# Designing a nanobody against a bacterial rubrerythrin-domain protein

The target is a bacterial rubrerythrin diiron-binding domain-containing protein.

Target sequence: MINVAKAPIDKLLGYAMRAEMDSDRIYTEMSNRVKNPLLIQKFRILAFEEQKHKTVLEHLFQSIYPGDTPEVPEKVDPKLLPAVIIRPTSDLVDILRQAMEAEKSAQTLYSGLAKRVEQGKKKILEYLSKVERSHYLMLRSEYAMAQQFEDYGEKDIDKVVT

Starting nanobody (VHH), numbered sequentially along the chain: QVQLVESGGGLVQAGGSLTLSCVASGRTRRILIMGWFRQAPGKEREFVAAILAIGGNTNYADSVKGRFTISRDDAKNTVYLQMNSLKPEETAVYYCAAGTDLKLSTSEEDYDYWGQGTQVTVSS

The predicted pose of the binder on its target:
């Protein structure tokens, strides 16, 4: 069991890097699956931001452990970060729900790590936590639309949505 | 696992100086803060000084500011406490401590590893 308050910071950063890499892959795949142009653009933005987050984490790791190389695990620990599983038959609603859970868990991980470092490093982790919260809220809005409209991922949105 | 071994304790006259050393061994790459605490007979263990492994930032208890200096030799995994102008009330067992958080904490619970302690006795 991984405890964010006590587990080694270098191990937690490795899991965070894996989670960002997995999110980049998932959002990229979703941008290729859907036909709704507004949703395609949102997934591309999310994928790009996850790529930047991995780079931020690499620089943060180096600033804490100069001369060391992070050990990035092949899979997240499911008790810390949920794995997002996409199959050819997965529907948009289920993928959005899984992505929301992953973003919320990442937000919590970054908030917990921020309590264990000071100054600029703390601010970087607080920023990452806030961005993950923003991603969660965006996904929650898309999840609600996907639940209400059966073919949401396939249609151009031609009406204002509140 | 990390082991901390203090040395340099002993008897010194009031107004004198003493240098304590703490050598860290084992899996030390995760150590991000090292510090010193002390415990006088019948009293609670109290914070003395700490130094971050990165950046060299330090923190001192008010009672020792200006007289004590903490420093680090990264090549030797060693932290030093230079104690000048020692007072009899500074007689205590001095403990080296190390933590895995990157913050200058004065609180015992933020340090994960502890040495066995070295006795410092300041005579009048």
């Amino acid at each position: 069991m991984i405890n964010v308050a006590k587990a080694p910071i270098d191990k937690l950063l490795g899991y965070a890097m894996r989670a960002e890499m997995d999110s980049d892959r998932i959002y990229t795949e979703m941008s290729n699956r859907v036909k709704n142009p507004l949703l395609i653009q949102k997934f591309r933005i999310l994928a790009f931001e996850e790529q930047k987050h991995k780079t931020v984490l690499e620089h943060l790791f180096q600033s804490i452990y100069p001369g060391d190389t992070p050990e990035v695990p092949e899979k997240v620990d499911p008790k810390l970060l949920p794995a997002v599983i996409i199959r050819p038959t997965s529907d948009l609603v289920d993928i959005l729900r899984q992505a929301m859970e992953a973003e919320k868990s990442a937000q919590t991980l970054y908030s917990g790590l921020a309590k264990r470092v000071e100054q600029g490093k703390k601010k970087i982790l607080e920023y990452l936590s806030k961005v993950e919260r923003s991603h969660y809220l965006m996904l929650r809005s898309e999840y609600a639309m996907a639940q209400q409209f059966e073919d949401y991922g396939e249609k151009d949105i031609d009406k204002v949505v509140t | 696992q990390v082991q901390l071994v203090e040395s340099g304790g002993g008897l010194v006259q009031a107004g004198g100086s003493l240098t304590l050393s703490c050598v860290a061994s084992g899996r030390t790459r995760r150590i991000l803060i090292m510090g010193w605490f002390r415990q006088a007979p019948g009293k609670e263990r109290e914070f003395v000084a700490a130094i971050l492994a990165i950046g060299g930032n330090t923190n001192y208890a008010d009672s020792v500011k200006g007289r004590f200096t903490i420093s680090r030799d990264d090549a030797k995994n060693t932290v030093y406490l230079q104690m000048n102008s020692l007072k009899p009330e500074e007689t205590a067992v001095y403990y080296c401590a190390a933590g895995t958080d990157l913050k200058l904490s004065t609180s015992e619970e933020d340090y994960d590893y502890w040495g066995q302690g070295t006795q410092v006795t300041v005579s009048s």

Every structure and binding outcome here comes from computation, not experiment.

## Trial 1

I54Y/L102Q changes the binder's I54 in CDR2, which rests on target P66, and L102 in CDR3, which lies against target V117 and K121 and pairs backbone to backbone with R116 and E118. If the binder takes on both mutations, its engagement will likely be enhanced, so this variant becomes the incumbent, the design that further mutations build on.

Both positions keep their contacts. Q102 adds a hydrogen bond to the target's E118 backbone, while binder K103 now reaches target R116 and the K115 backbone. Glutamine's amide may help by bonding where leucine cannot, though Y54 could also contribute.

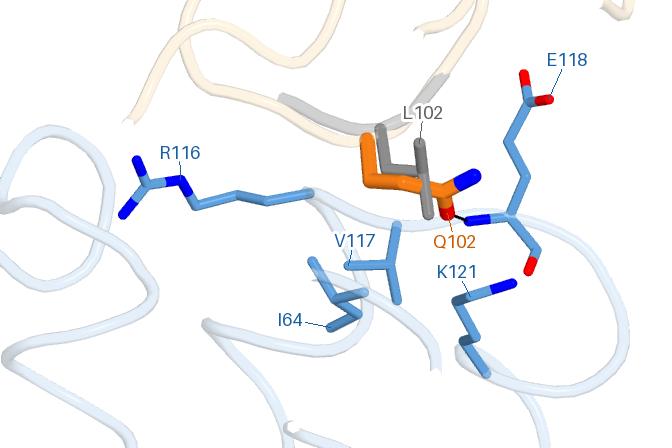
L102Q beside target R116, V117, E118 and K121, with the old side chain gray, the new one orange and target residues blue. Here and below, any dashes link polar atoms that lie close in one sampled model; the text goes by what most predictions agree on, which may be fewer bonds.

## Trial 2

L32E/L52D/Y54L/T100W alters all three CDRs. L32 sits against target I64 and Y65, and Y54 against P66; L52 only grazes target E118, and T100 grazes I9 and R116. Judged against the incumbent, the set confers greatly diminished predicted binding and is dropped.

No reliable pose emerges. Placing a carboxylate against the nonpolar I64 and Y65 is one plausible cost.

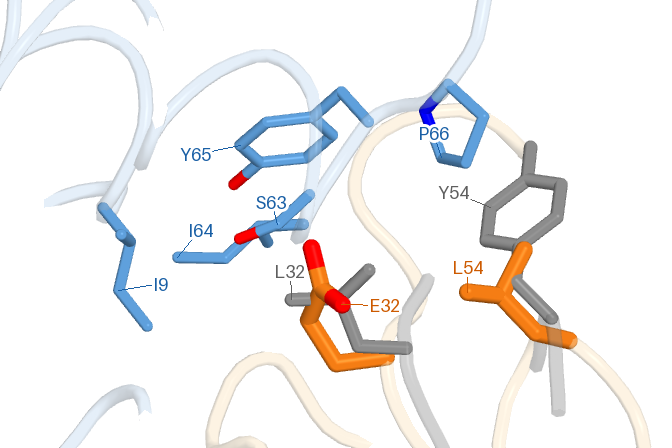
Y54L and L32E, laid onto the earlier design's pose, near target I64, Y65 and P66.

## Trial 3

Y54F/N57S/T100N/D101S replaces the tyrosine on target P66, two residues that skim the target (N57 at Q119, T100 at I9 and R116), and the aspartate salt-bridged to target R116. The variant's predicted affinity comes out behind the incumbent's.

F54 still covers P66, N100 hydrogen-bonds to target K6 and R116, and S101 bonds to R116. These and other gains may not repay the loss of the salt bridge and of Q102's side-chain bond to target E118.

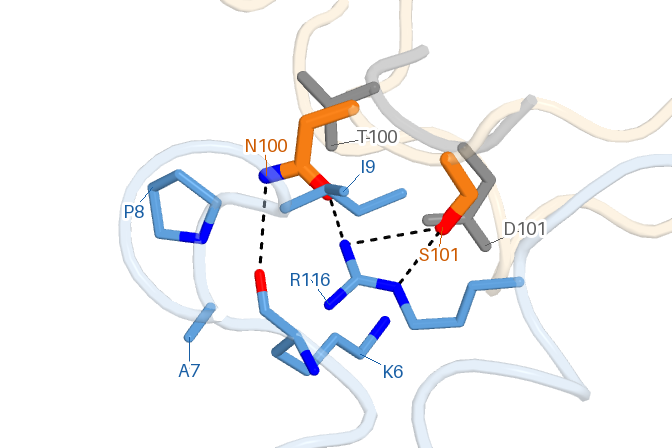
T100N and D101S with target K6, I9 and R116.

## Trial 4

In R30H/A53L/T100L/K103R, the outgoing R30 lies on target P8 and salt-bridges D10, while K103 contacts target K115, R116 and E118. A53 and T100 make little or no contact. Against the incumbent, the advantage in predicted binding goes to the variant, and all four mutations are kept.

H30 stays on P8 and hydrogen-bonds to D10, L100 settles against P8, R103 keeps the lysine's contacts, and L53 has no steady partner. Binder R29 gains a salt bridge to target E71 and a bond to the T69 backbone. Nonpolar cover for P8 and a better-placed R29 may explain the gain.

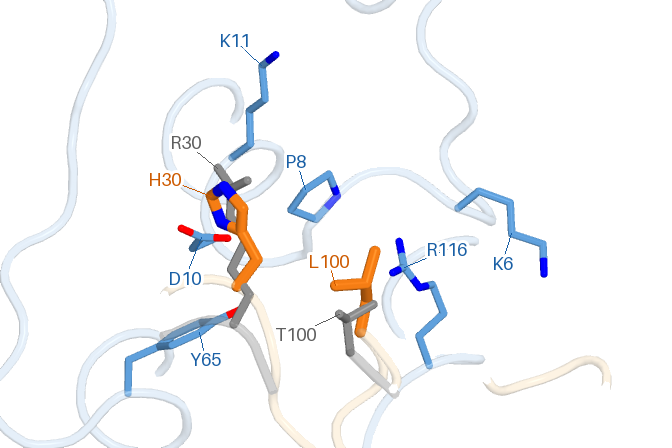
R30H and T100L around target P8 and D10.

## Trial 5

L52F/D101S/R103E changes L52, which has no steady contact, D101, paired with target R116, and R103, which lies along target K115, R116 and E118. Introducing these mutations sharply decreases predicted affinity, and the incumbent stays.

The binder cannot be placed with confidence. Losing the R116 salt bridge while setting a negative charge beside target E118 probably spoils the charge match.

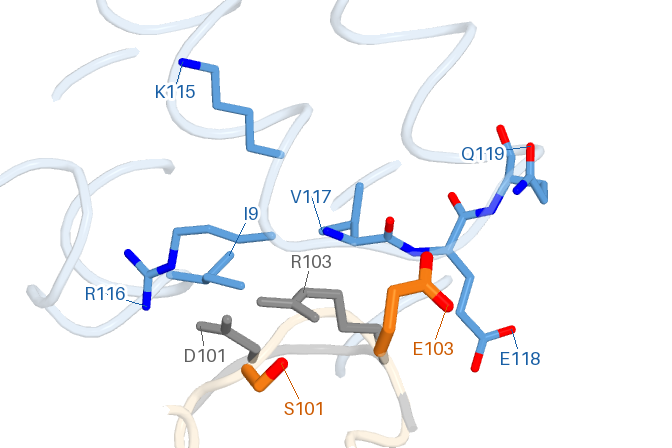
R103E and D101S, superimposed on the earlier design's pose, with target K115, R116 and E118.

## Trial 6

M34N/Q102L changes M34, which has no stable target contact, and reverts the glutamine that touches target R116, V117, E118 and K121. The pair is expected to weaken the complex and is not kept.

L102 nestles against target I64, V117 and K121 but loses the hydrogen bonds to E118, and binder R103 releases the target's K115 backbone. This agrees with trial 1 in suggesting that the amide matters, although N34 could also disturb the nanobody's fold.

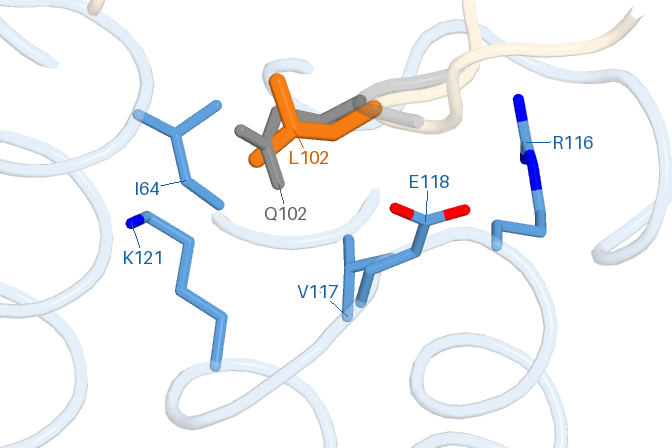
Q102L among target I64, V117, E118 and K121.

## Trial 7

D101F/Q102K replaces the acidic partner of target R116 and the amide bonded to the target's E118 backbone. With these mutations, the binder's engagement will likely be severely impaired relative to the incumbent.

There is no trustworthy pose to inspect. Phenylalanine cannot form the salt bridge, and lysine may be repelled by target K121.

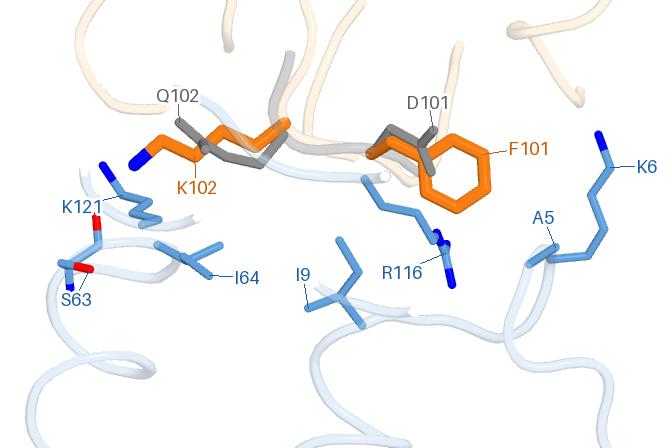
Q102K and D101F, laid onto the earlier design's pose, near target I64, R116 and K121.

## Trial 8

I33V/S105A/D112S changes one CDR1 residue and two in CDR3, none in steady contact with the target. Judged against the incumbent, the set confers improved predicted binding and is carried forward.

The new residues make no steady contact either, so the contacts do not explain the gain. An effect on loop shape is possible.

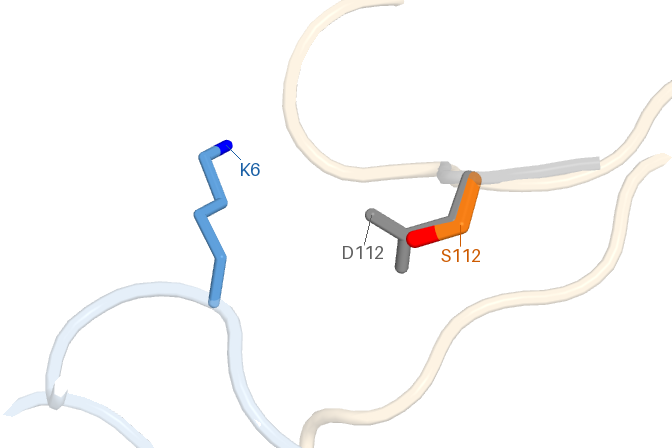
D112S with target K6.

## Trial 9

L100I/Q102T changes the leucine on target P8 and the glutamine that, in this incumbent, fits among target I64, V117, E118 and K121 and bonds to R116 and E118. The variant's computed affinity comes out far behind.

I100 only brushes the target. T102 keeps a side-chain bond to E118 but loses backbone pairing with it and packs against V117 alone; binder L104 also loses its E118 bond. Both new residues are β-branched, which may suit this loop poorly.

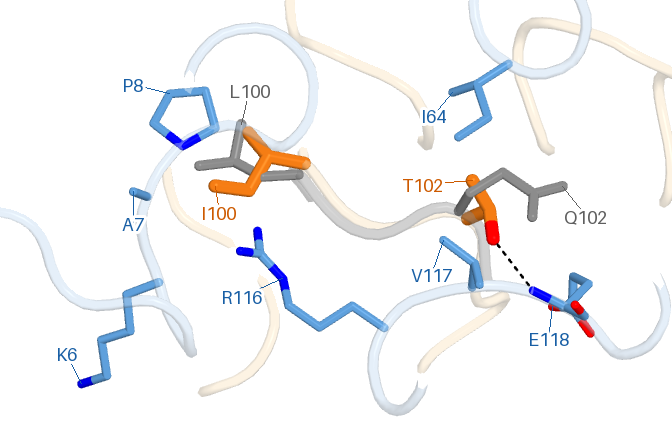
Q102T and L100I with target P8, I64, V117 and E118.

## Trial 10

R29L/H30D/L100I/R103G replaces R29, salt-bridged to target D10, D68 and E71, along with H30 on target P8 and D10, L100 on P8, and R103 along target K115 to E118. In predicted binding, the incumbent has a large advantage.

Modelling finds no dependable arrangement. CDR1 loses a positive charge and gains a negative one opposite an acidic patch, a likely source of trouble.

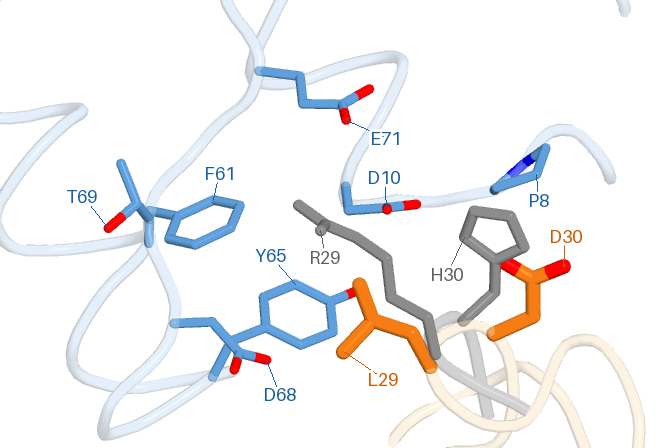
H30D and R29L with target P8, D10, D68 and E71.

## Trial 11

Y54R/D101N/R103N/L104F changes the ring on target P66, the salt bridge to R116, the arginine along target K115 to E118, and L104, whose backbone bonds to E118. Introducing the set greatly lowers modelled affinity, so the incumbent stands.

R54 gains a salt bridge to target D68. However, N101 offers R116 a hydrogen bond in place of a charge pair, N103 retains only the K115 bond, and F104 loses steady contact. The CDR3 losses seem to outweigh the gain.

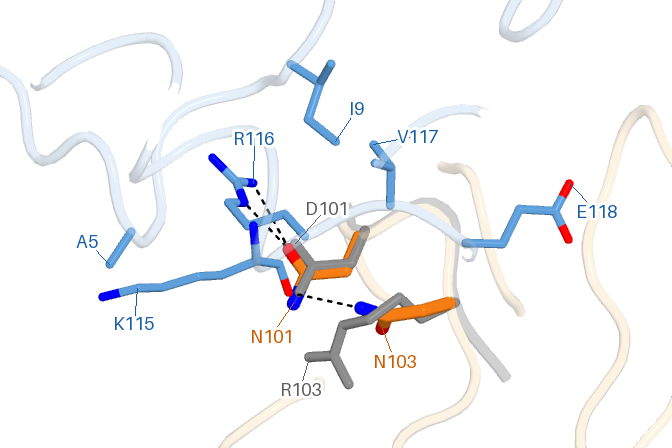
R103N and D101N beside target K115, R116, V117 and E118.

## Trial 12

R29N/H30M/Q102V/L104A alters two CDR1 residues that share target D10 and two CDR3 residues bonded to target E118. The set is expected to make the complex much weaker than the incumbent's.

The binder's placement is uncertain. N29 lacks the charge for salt bridges, and M30 and V102 give up hydrogen-bonding groups, so both loops may lose their hold.

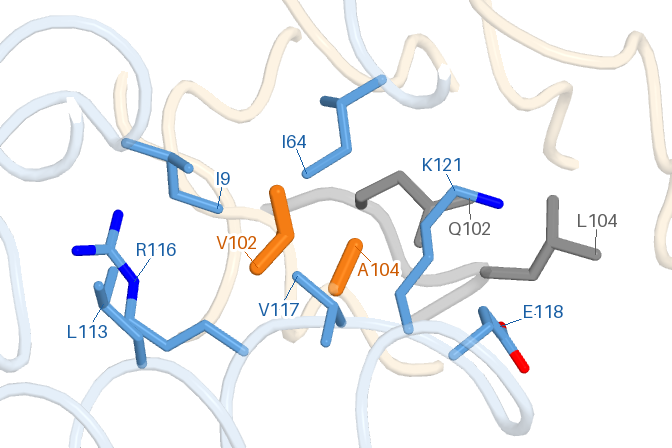
Q102V and L104A, overlaid on the earlier design's pose, with target I64, V117, E118 and K121.

## Trial 13

H30N/Y54W/L100D/D101N changes the residues on target P8 and D10 (H30), P66 (Y54), P8 (L100) and R116 (D101). If the incumbent takes these on, its engagement will likely be badly impaired.

D100 takes over the R116 salt bridge, N101 hydrogen-bonds to that arginine, and W54 stays on P66. But D100 leaves P8, N30 makes only glancing contact, and binder Q102 slips off target I64. A relocated salt bridge apparently cannot make up for the lost packing.

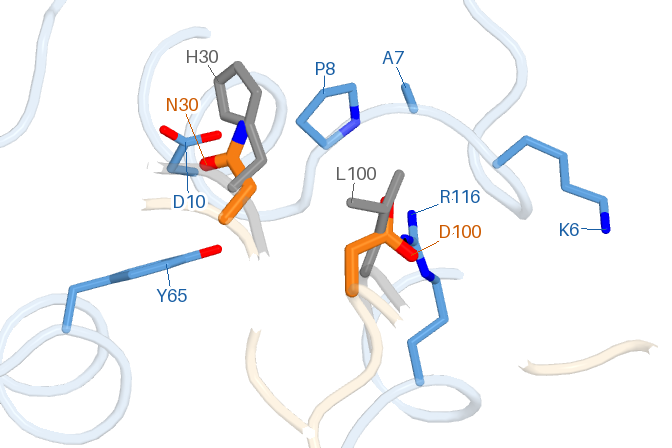
L100D and H30N with target P8, D10 and R116.

## Trial 14

L100W/R103M replaces the leucine on target P8 and the arginine that bonds to the target's K115 backbone and lies across R116 to E118. Compared with the incumbent, the pair confers much poorer predicted binding.

W100 spreads over target K6, A7 and P8, while M103 keeps R116 and V117 but loses K115 and E118. The missing charged tip at 103 may be responsible, or tryptophan may be too bulky at 100.

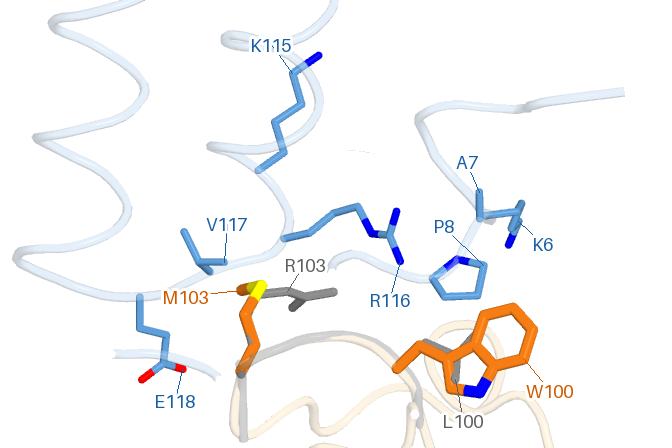
R103M and L100W with target K6 to P8 and K115 to E118.

## Trial 15

L32E/L100D/D101I/L104M changes the leucines on target I64 and Y65 (L32) and P8 (L100), plus the partners of target R116 (D101) and E118 (L104). The variant's predicted affinity falls far behind the incumbent's.

No convincing complex is modelled. The likely problem is reversed chemistry, with acids facing nonpolar surfaces and a hydrocarbon facing R116.

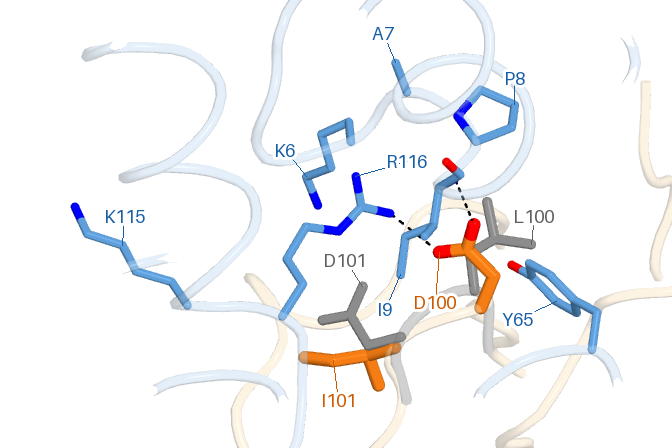
L100D and D101I with target P8, I9 and R116.

## Trial 16

Y54H/L100F/Q102R/R103G replaces the residues covering target P66 and P8, and the two whose side chains bond to the target backbone at E118 and K115. Predicted binding favors the incumbent by a wide margin.

Without a reliable pose, reasons are tentative. R102 may crowd or repel target K121, and G103 removes a side chain while probably loosening the loop.

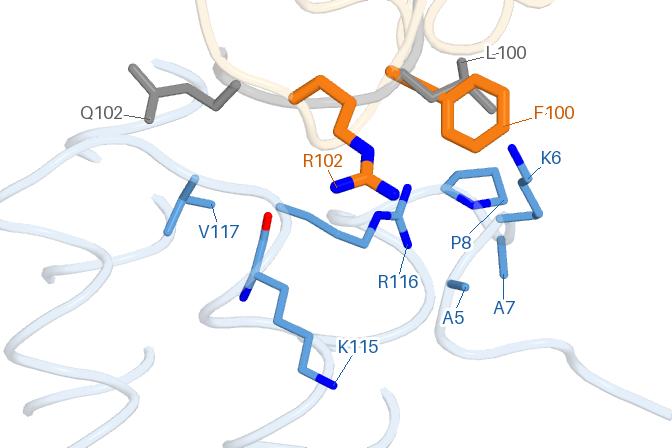
Q102R and L100F, placed on the earlier design's pose, near target P8, R116 and V117.

## Trial 17

Y54E/D101N/R103G/L104Y changes the tyrosine on target P66 and three CDR3 residues that hold target K115 to E118. Introducing these mutations into the incumbent steeply decreases computed affinity.

E54 remains on P66 and N101 hydrogen-bonds to R116, but the salt bridge is gone, and G103 and Y104 merely skim E118. As in trial 11, a looser CDR3 is the probable cause.

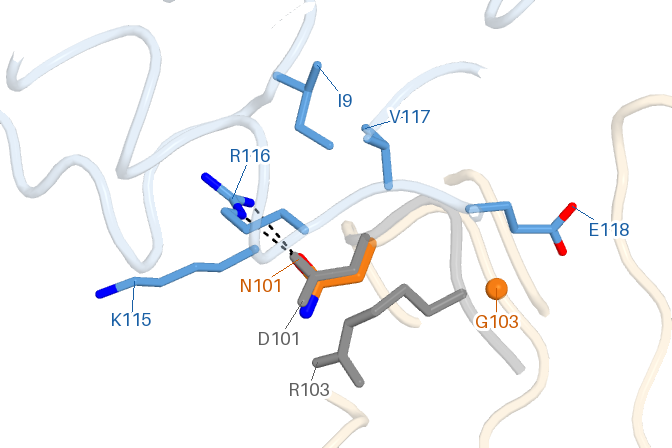
R103G and D101N beside target K115, R116 and E118.

## Trial 18

R29L/L100T/R103N replaces the arginine bridging target D10, D68 and E71, the leucine on P8, and the arginine along target K115 to E118. The set is expected to weaken the complex greatly, and the incumbent stays.

The variant has no well-defined pose. Leucine cannot pair with the acidic patch, and the shorter residues at 100 and 103 probably cover less of the target.

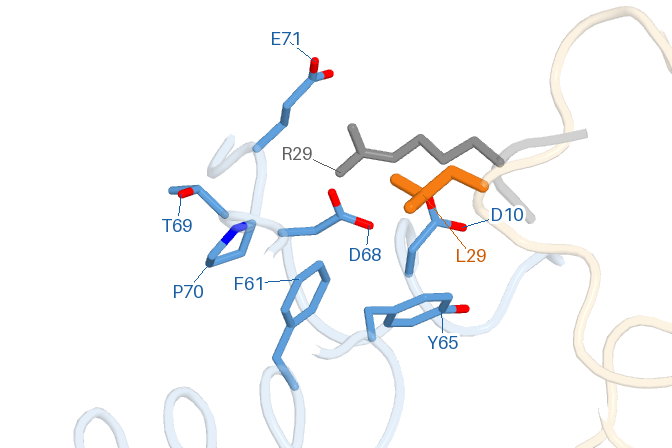
R29L with target D10, D68 and E71.

## Final design

The best design is the incumbent from trial 8, which carries R30H/I33V/A53L/I54Y/T100L/L102Q/K103R/S105A/D112S, accumulated in trials 1, 4 and 8. Its predicted binding is far better than the starting design's, and its interface is modelled with confidence.

Final sequence: QVQLVESGGGLVQAGGSLTLSCVASGRTRHILVMGWFRQAPGKEREFVAAILLYGGNTNYADSVKGRFTISRDDAKNTVYLQMNSLKPEETAVYYCAAGLDQRLATSEEDYSYWGQGTQVTVSS

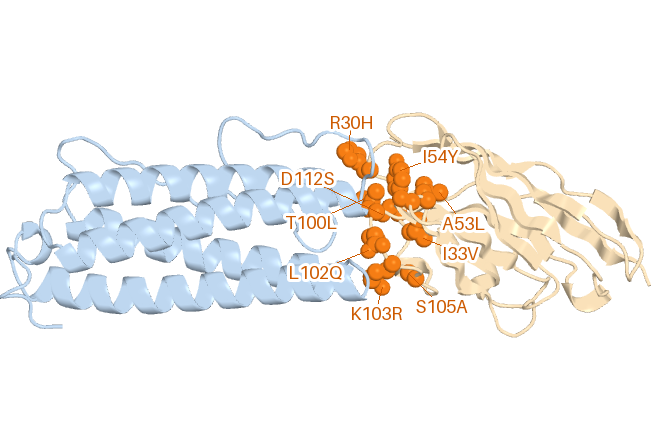
The final complex, with the target pale blue, the binder pale orange and side chains that differ from the start as orange spheres.

## What the target wants from a binder

Every trial changes several residues, so preferences at single positions are inferences.

In CDR3, the predictions favor a loop that follows target K115 to E118 through backbone hydrogen bonds, including those from binder positions 102 and 104. They favor aspartate at 101 to pair with target R116, glutamine at 102 to pack while bonding to the E118 backbone, and a long, basic residue at 103 to reach the K115 backbone and lie against E118.

In CDR1, they favor arginine at 29 facing target D10, D68 and E71, and a residue such as histidine at 30 that covers P8 and bonds to D10. Nonpolar packing completes the site, with leucine at 32 on target I64 and Y65, leucine at 100 on P8, and tyrosine at 54 on P66, although many side chains keep that last contact.

The predictions disfavor removing the charge at binder positions 29, 101 or 103, adding acids against the target's nonpolar or acidic patches, and putting β-branched or basic residues at 102. A new salt bridge elsewhere does not rescue any variant that gives up these contacts.